# Design review: an antibody Fv against UPF0235 protein A2V45_07930

Target, the bacterial UPF0235 protein A2V45_07930: MKGEGEARKKLLTVRVHPGSRKAKVEKLGEGEYRVHVLAPPEKGEANREVVAALADHFGLPPSRLRIVRGERSRIKLVALEPRG

Starting Fv: VH: EVQLQQSGPELEKPGASVKISCMASGYPVTDLSSNWVKQSNGKSLEWIGNINTQLDFERYNQKFKDKATLTVDKSSSTAYMQLKSLTSEDSAVYYCARIIRPSDNVENNIYWGQGTSVTVSS VL: DIVMTQSPATLSVTPGDRVSLSCRASQSVGSYVHWYQQKSHESPRLLIKYAFENDIPSRFSGSGSGSDFTLSINSVEPEDVGVYYCQNKYSPVYTFGSGTKLEIK

Folding the sequences together gives this model.
């Protein structure tokens, strides 16, 4: 049966590692990731880098990822909403 | 090094179906997303859709929703696209473009197959 | 769907020239634009990921955010001949621009 491409909302715990010249994503466990970014975690640039890196990692448009908690923290909670 | 090999050229009649394969080889990687792209007249690029095996869903450009069906066989690292009810407007080169992480601690990258020419005779 | 408008359609240059290729989105896409190069008889190749990342030769660079994006080549080499495409990676449908053909005079 063809799906509509819709998946359930998922929540990820993201540990931000600043100071990296190249973005990368490491899976640490089920629902837990370390994301390497250049900008400090408390800045909006870091949040954009986290969203971009995770979008690339999961093959999702960035419009379907949202930081729901920890916007200025090294530990961020990110919702994936692949489709509405 | 990740290499994507697509199935060979197809010549079909109107109304037929074709299934194009895209096999990833050369490096054991986690396949994250398989995208398909149509190139018409050697220039115009259109995203058809993608299938995400990690989150278990597929997305289609509405234009292709009733034309294309995307599937993946993870055991063989092969992505497939079936095109149905072919018309002359489906004549194009079709590419798979897959997001693959080539090694630990390396950024995901987009790798492209060599393309599969589909010609629908009138 | 977001329309990506590229200009110029064709750009004729001399090796060593600095050039800029324009891509404009019909609505904001943040920084979520990819740039691809397609040489004759080849598949596309990713040059710039998300407008501000550059994993390819240093002479290529991307800039822009929102709706206006630029791919720059600071010293064109003969091997750079081809068609360059921008792609919206923000919206649910990943739309491409119509391409800019780069030629050597």
């Amino acid at each position: 049966m063809k799906g509509e491409g819709e998946a359930r909302k998922k929540l990820l715990t993201v540990r931000v590692h600043p100071g990296s010249r190249k973005a990368k994503v490491e899976k640490l466990g089920e629902g837990e990731y370390r994301v390497h970014v250049l900008a400090p975690p408390e800045k909006g640039e870091a949040n954009r880098e986290v969203v971009a890196a995770l979008a690339d990692h999961f093959g999702l448009p960035p419009s379907r990822l949202r930081i729901v908690r920890g916007e200025r923290s090294r530990i961020k909670l990110v919702a994936l909403e692949p489709r509405g | 090094e990740v290499q994507l090999q697509q199935s060979g050229p197809e010549l079909e009649k109107p109304g037929a179906s074709v299934k194009i394969s895209c096999m990833a080889s050369g490096y054991p990687v986690t396949d994250l997303s398989s995208n398909w792209v149509k190139q018409s007249n050697g220039k115009s690029l259109e995203w058809i859709g993608n299938i995400n095996t990690q989150l278990d869903f597929e997305r289609y450009n509405q234009k292709f929703k009733d034309k294309a069906t995307l599937t993946v066989d993870k055991s063989s690292s092969t992505a497939y696209m079936q095109l149905k009810s072919l018309t002359s407007e489906d004549s194009a080169v079709y590419y798979c473009a897959r997001i693959i992480r080539p090694s630990d601690n390396v950024e995901n990258n987009i790798y492209w197959g060599q393309g599969t020419s589909v010609t629908v005779s009138s | 769907d977001i329309v990506m408008t590229q200009s110029p359609a064709t750009l004729s240059v001399t090796p060593g020239d600095r050039v800029s290729l324009s891509c404009r989105a019909s609505q904001s896409v943040g920084s979520y634009v990819h740039w691809y190069q397609q040489k004759s008889h080849e598949s596309p190749r990713l040059l710039i990921k998300y407008a501000f990342e550059n994993d390819i030769p240093s002479r290529f660079s991307g800039s822009g955010s929102g709706s206006d994006f630029t791919l720059s080549i600071n010293s064109v080499e003969p091997e750079d001949v081809g068609v360059y495409y921008c792609q919206n990676k923000y919206s649910p449908v990943y739309t491409f621009g119509s391409g800019t053909k780069l030629e050597i005079k």

The site centred on the target helix carrying A52, D56, H57 and F58, the G59–P61 loop and the helical P62–R64, flanked by K22–K27, Y33 and L80. Binder residues are marked heavy or light, and unmarked residues are the target's. Numbering is sequential along each chain. All structures and outcomes here were computed, not measured.

1. The heavy E107V mutant was predicted to bind on par with the starting design, which remained the incumbent. This CDR-H3 glutamate had only grazed K22 and A23. Valine rested against K22, while light Y50 lost its packing with A52, for no apparent net benefit.

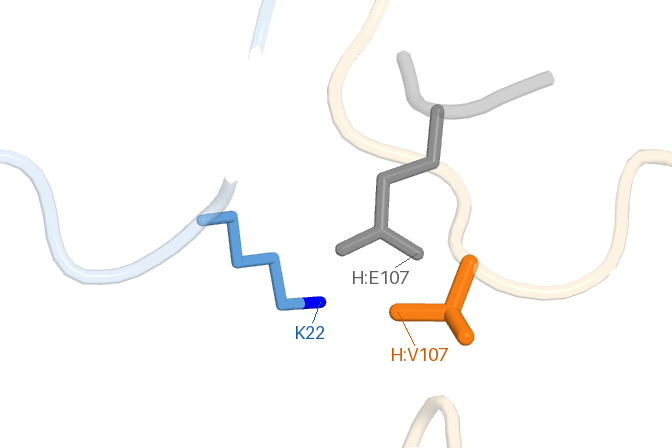
Heavy E107V beside target K22, with the old binder overlaid on the new pose (old side chain gray, new orange, target residues blue). Here and below, any dashes link polar atoms that lie close in one sampled model; some don't hold up in repeat predictions, and the text doesn't count them.

2. After heavy N105D+N108D, the predicted affinity was lower, and both CDR-H3 swaps were dropped. Heavy N105 had brushed K24 and E26, while heavy N108 had hydrogen-bonded to the D56 backbone and leaned on H57. The mutant could not be placed reliably. Repulsion from acidic E26 or D56 was plausible, but neither swap could be blamed alone.

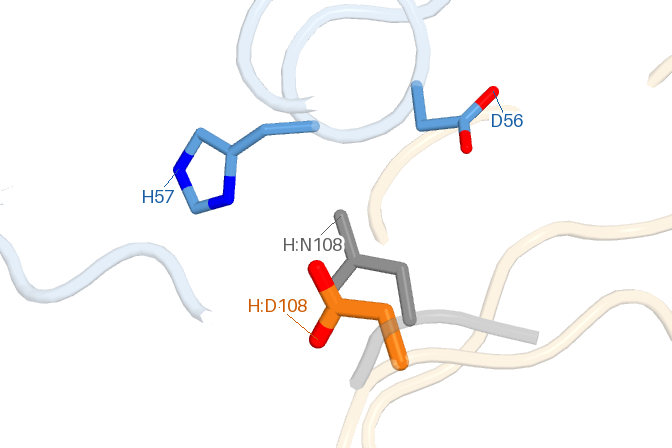
Heavy N108D with target D56 and H57.

3. With light P92E, the binder was predicted to grip the target better, and it became the incumbent. The CDR-L3 proline had scarcely reached P61, S63, R64 and R83. Glutamate lay against R64 and formed a salt bridge with it, the likely source of the gain. The pose also shifted: heavy N52 gained contacts along H57–G59, and heavy L55 left K10 and L80.

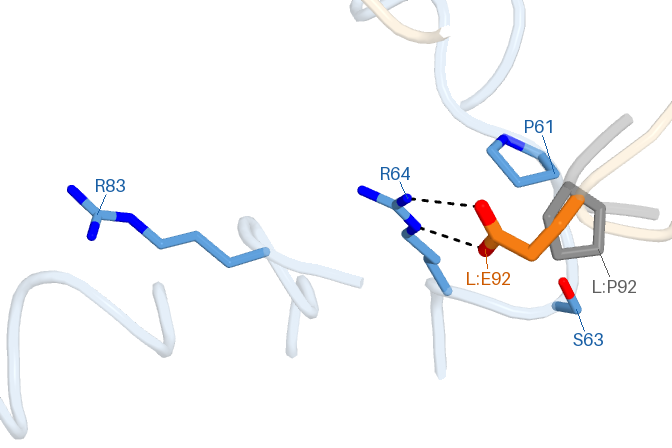
Light P92E with target P61, S63, R64 and R83.

4. For the light Y94R mutant, modelled binding was weaker than the incumbent's. The CDR-L3 tyrosine had packed against P61, whereas arginine hydrogen-bonded to the L60 backbone. The pose moved, and heavy N52 lost its recent contacts. Aromatic rings pair well with proline, and the new bond probably could not replace that packing.

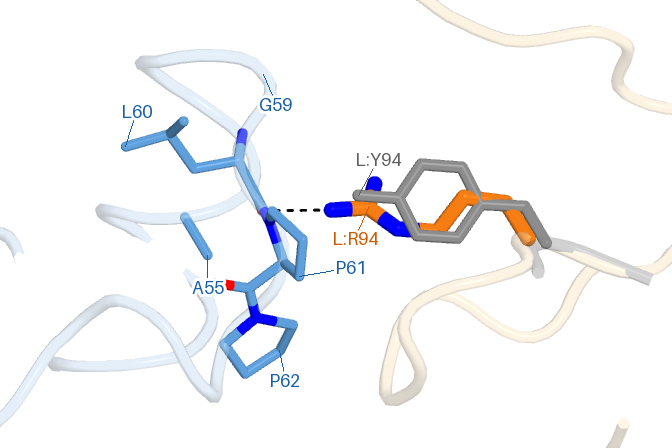
Light Y94R with target A55 and G59–P62, the old binder overlaid on the new pose.

5. After light Y94F, the computed affinity was higher, and the swap was kept. Phenylalanine retained P61 and added L60, and in the shifted pose heavy N108 hydrogen-bonded to H57. Heavy N52 lost the same contacts as in mutant 4, so that loss did not separate the outcomes. The target loop seemed to favor a ring without the polar hydroxyl.

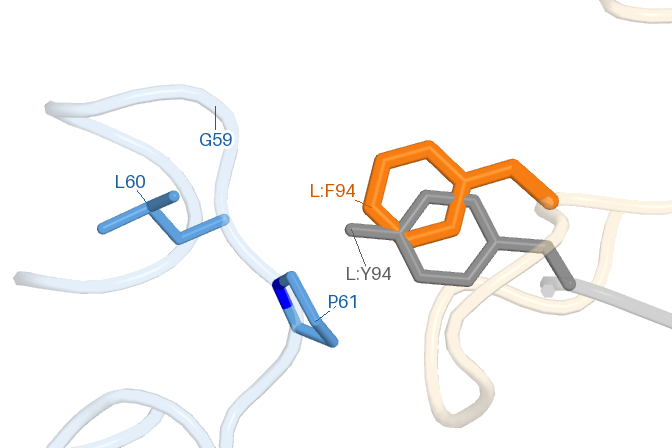
Light Y94F with target G59, L60 and P61.

6. With heavy N108D alone, the predicted grip was about the same, and the incumbent stayed. Aspartate hydrogen-bonded to H57 as asparagine had. This suggested that mutant 2 had suffered from heavy N105D or from the combination, although the background had since changed.

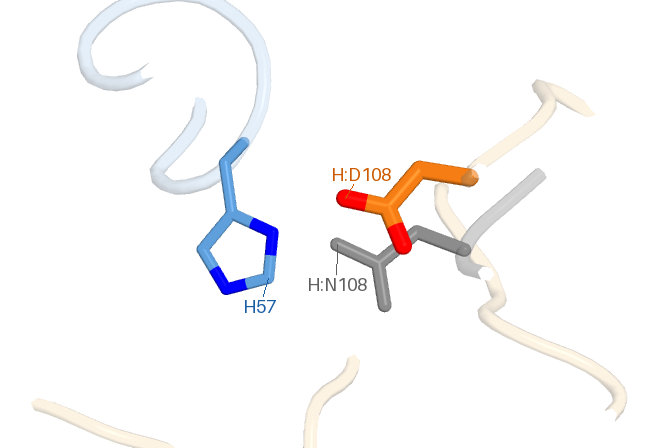
Heavy N108D with target H57.

7. The light E92Y mutant was predicted to bind far more weakly than the incumbent. Tyrosine settled against P61 but gave up the salt bridge to R64. Neither that packing nor a new contact between heavy L55 and P82 compensated, implying that charge mattered more here than bulk.

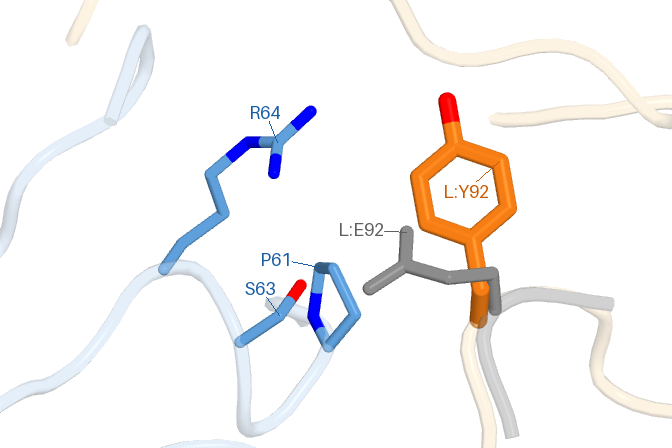
Light E92Y with target P61, S63 and R64, the old binder overlaid on the new pose.

8. After heavy L55R, the expected affinity was far lower, and the swap was discarded. The CDR-H2 leucine had nestled against F58 and L80. No trustworthy pose emerged for arginine, but a long, charged side chain probably suited this hydrophobic patch poorly.

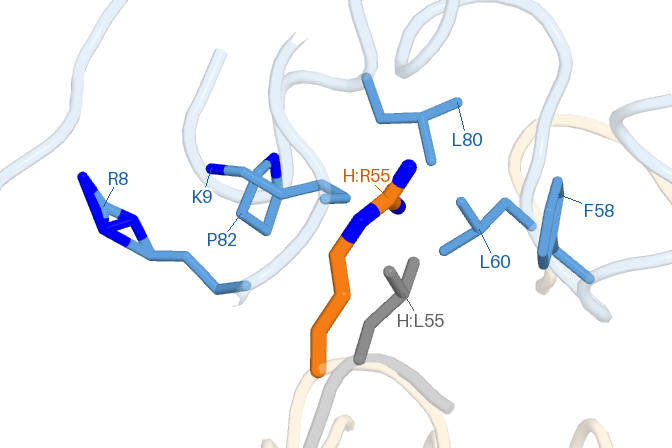
Heavy L55R overlaid on the earlier design's pose, with target R8, K9, F58, L60, L80 and P82.

9. With heavy E107D, the modelled grip was about the same, leaving the incumbent in place. Glutamate by then lay against K24, and aspartate did likewise. Shortening the acid appeared to matter as little as removing its charge had in mutant 1.

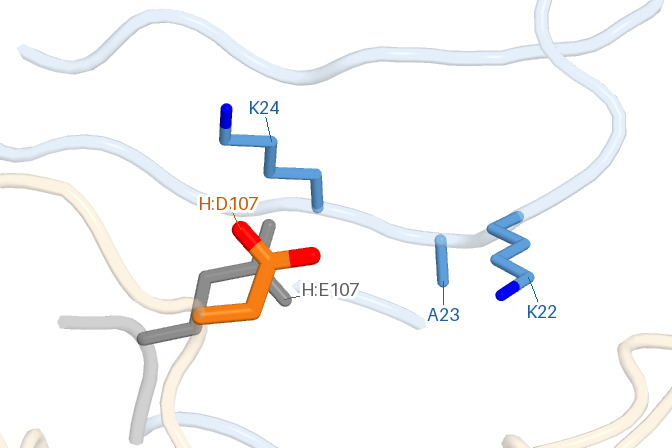
Heavy E107D with target K22, A23 and K24.

10. For the light Y90I mutant, predicted binding was weaker than the incumbent's. Both side chains packed against P62 from CDR-L3, so the contacts did not explain the loss. A flat ring may have fitted the proline better than a branched chain did.

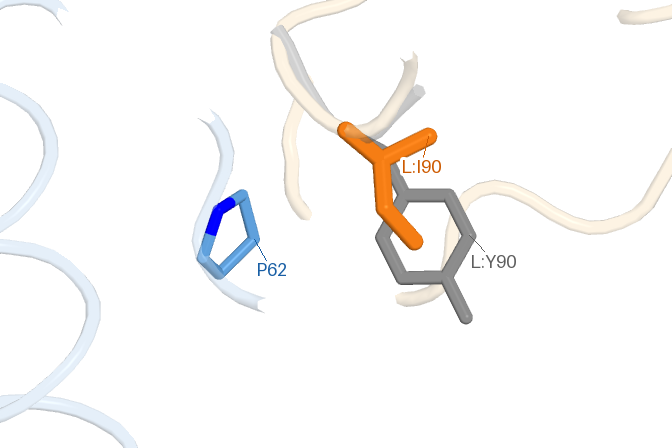
Light Y90I with target P62.

11. After heavy Q54E, the predicted affinity was higher, giving a new incumbent. The CDR-H2 glutamine had only skimmed K27 and F58. Glutamate formed a salt bridge with K27, hydrogen-bonded to Y33 and packed against Y33 and F58. Adding charge at nearly the same size apparently outweighed the loss of the bond from heavy N50 to the G59 backbone.

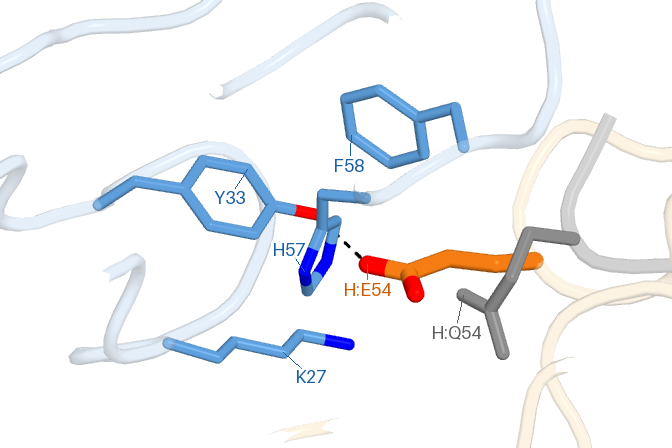
Heavy Q54E with target K27, Y33, H57 and F58.

12. With heavy L55I + light E92N, the binder was computed to grip worse, and neither swap was kept. Heavy I55 retained F58 and L80, and added packing and a bond from its own backbone to K10. Light N92 made a hydrogen bond to R64 in place of the salt bridge. Elsewhere, heavy N50 regained G59 and heavy F57 reached P82. The lost charge was the likelier cause given mutant 7, but neither swap was tested alone.

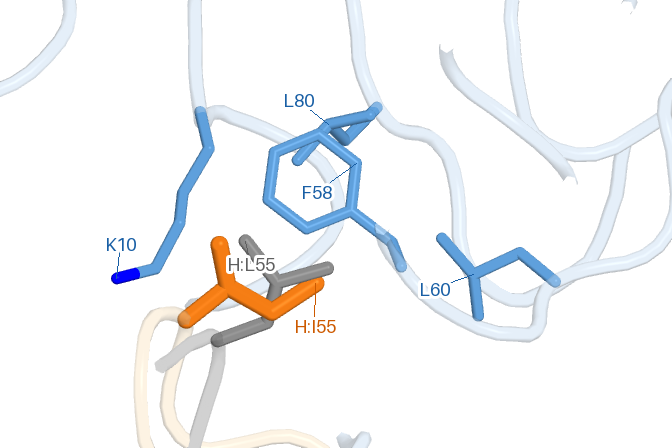
Heavy L55I with target K10, F58, L60 and L80.

13. The heavy S33I mutant was predicted to bind on par with the incumbent and was not adopted. In CDR-H1, isoleucine pressed against F58 and G59, which serine had hardly reached. Heavy N50 regained its G59 bond and heavy E107 paired with K22, but packing was lost between heavy E54 and F58 and between heavy R59 and P61. These changes may have cancelled out.

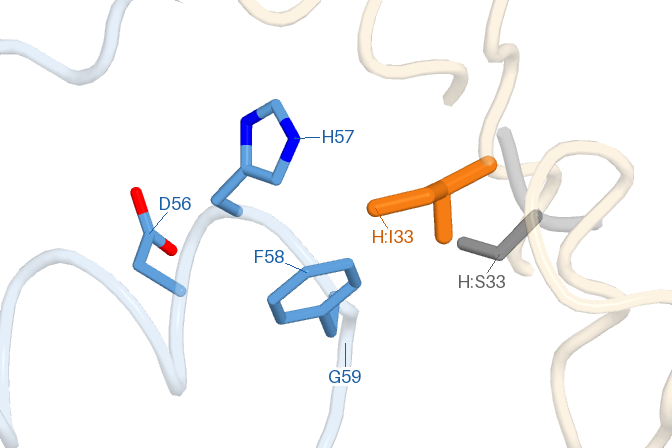
Heavy S33I with target D56, H57, F58 and G59.

14. After heavy N108D, now alongside heavy E54, the computed affinity was essentially unchanged, and asparagine stayed. Either side chain again hydrogen-bonded to H57, which seemed indifferent to the added charge.

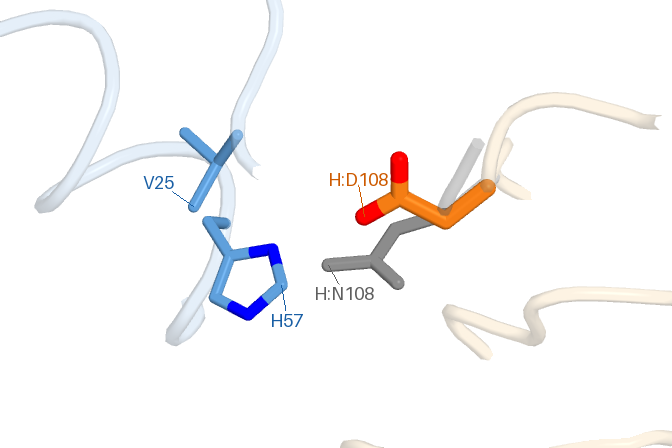
Heavy N108D with target V25 and H57.

15. With heavy L32G + light F52S, the predicted grip was better, and both swaps were kept. Glycine in CDR-H1 gave up most of leucine's contact with H57. In CDR-L2, phenylalanine had grazed A23, and serine found no stable partner. Heavy S33 and heavy N50 gained bonds to the F58 and G59 backbones, respectively, and heavy R101 formed a salt bridge with E26. Packing was lost between heavy R59 and P61 and between light K49 and D56. Less bulk may have let neighbouring residues settle, but neither swap could be credited alone.

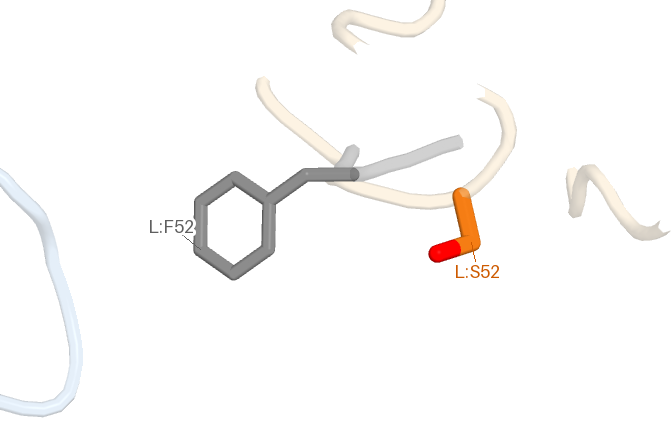
Light F52S, the old binder overlaid on the new pose, with no target residue near enough to draw.

The best design was mutant 15, carrying heavy L32G+Q54E and light F52S+P92E+Y94F. It was predicted to bind far better than the start, through a confidently modelled interface.

Final Fv: VH: EVQLQQSGPELEKPGASVKISCMASGYPVTDGSSNWVKQSNGKSLEWIGNINTELDFERYNQKFKDKATLTVDKSSSTAYMQLKSLTSEDSAVYYCARIIRPSDNVENNIYWGQGTSVTVSS VL: DIVMTQSPATLSVTPGDRVSLSCRASQSVGSYVHWYQQKSHESPRLLIKYASENDIPSRFSGSGSGSDFTLSINSVEPEDVGVYYCQNKYSEVFTFGSGTKLEIK

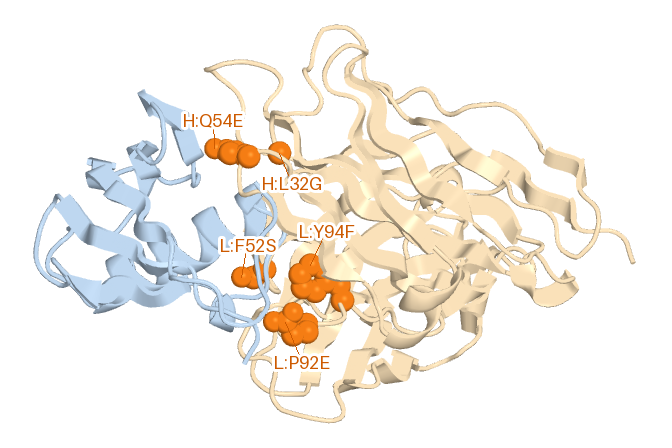
The whole final complex, with the target pale blue, the binder pale orange and side chains that differ from the start as orange spheres.

Against this target, the predictions favored glutamate at light 92 for R64 and at heavy 54 for K27 and Y33. Between these salt bridges they favored hydrophobic packing: leucine at heavy 55 against F58 and L80, phenylalanine at light 94 over G59–P61, and tyrosine at light 90 on P62. The final model also held the F58–G59 backbone through heavy S33, heavy N50, heavy N52 and heavy R59, and held D56 through light K49 and light Y50.

Small residues at heavy 32 and light 52 were favored as a pair. Heavy 108 accepted either asparagine or aspartate as a partner for H57, and heavy 107 tolerated both swaps tried. The predictions argued against arginine at heavy 55 or light 94, losing the acid at light 92 or the ring at light 90, and placing aspartates at heavy 105 and 108 together.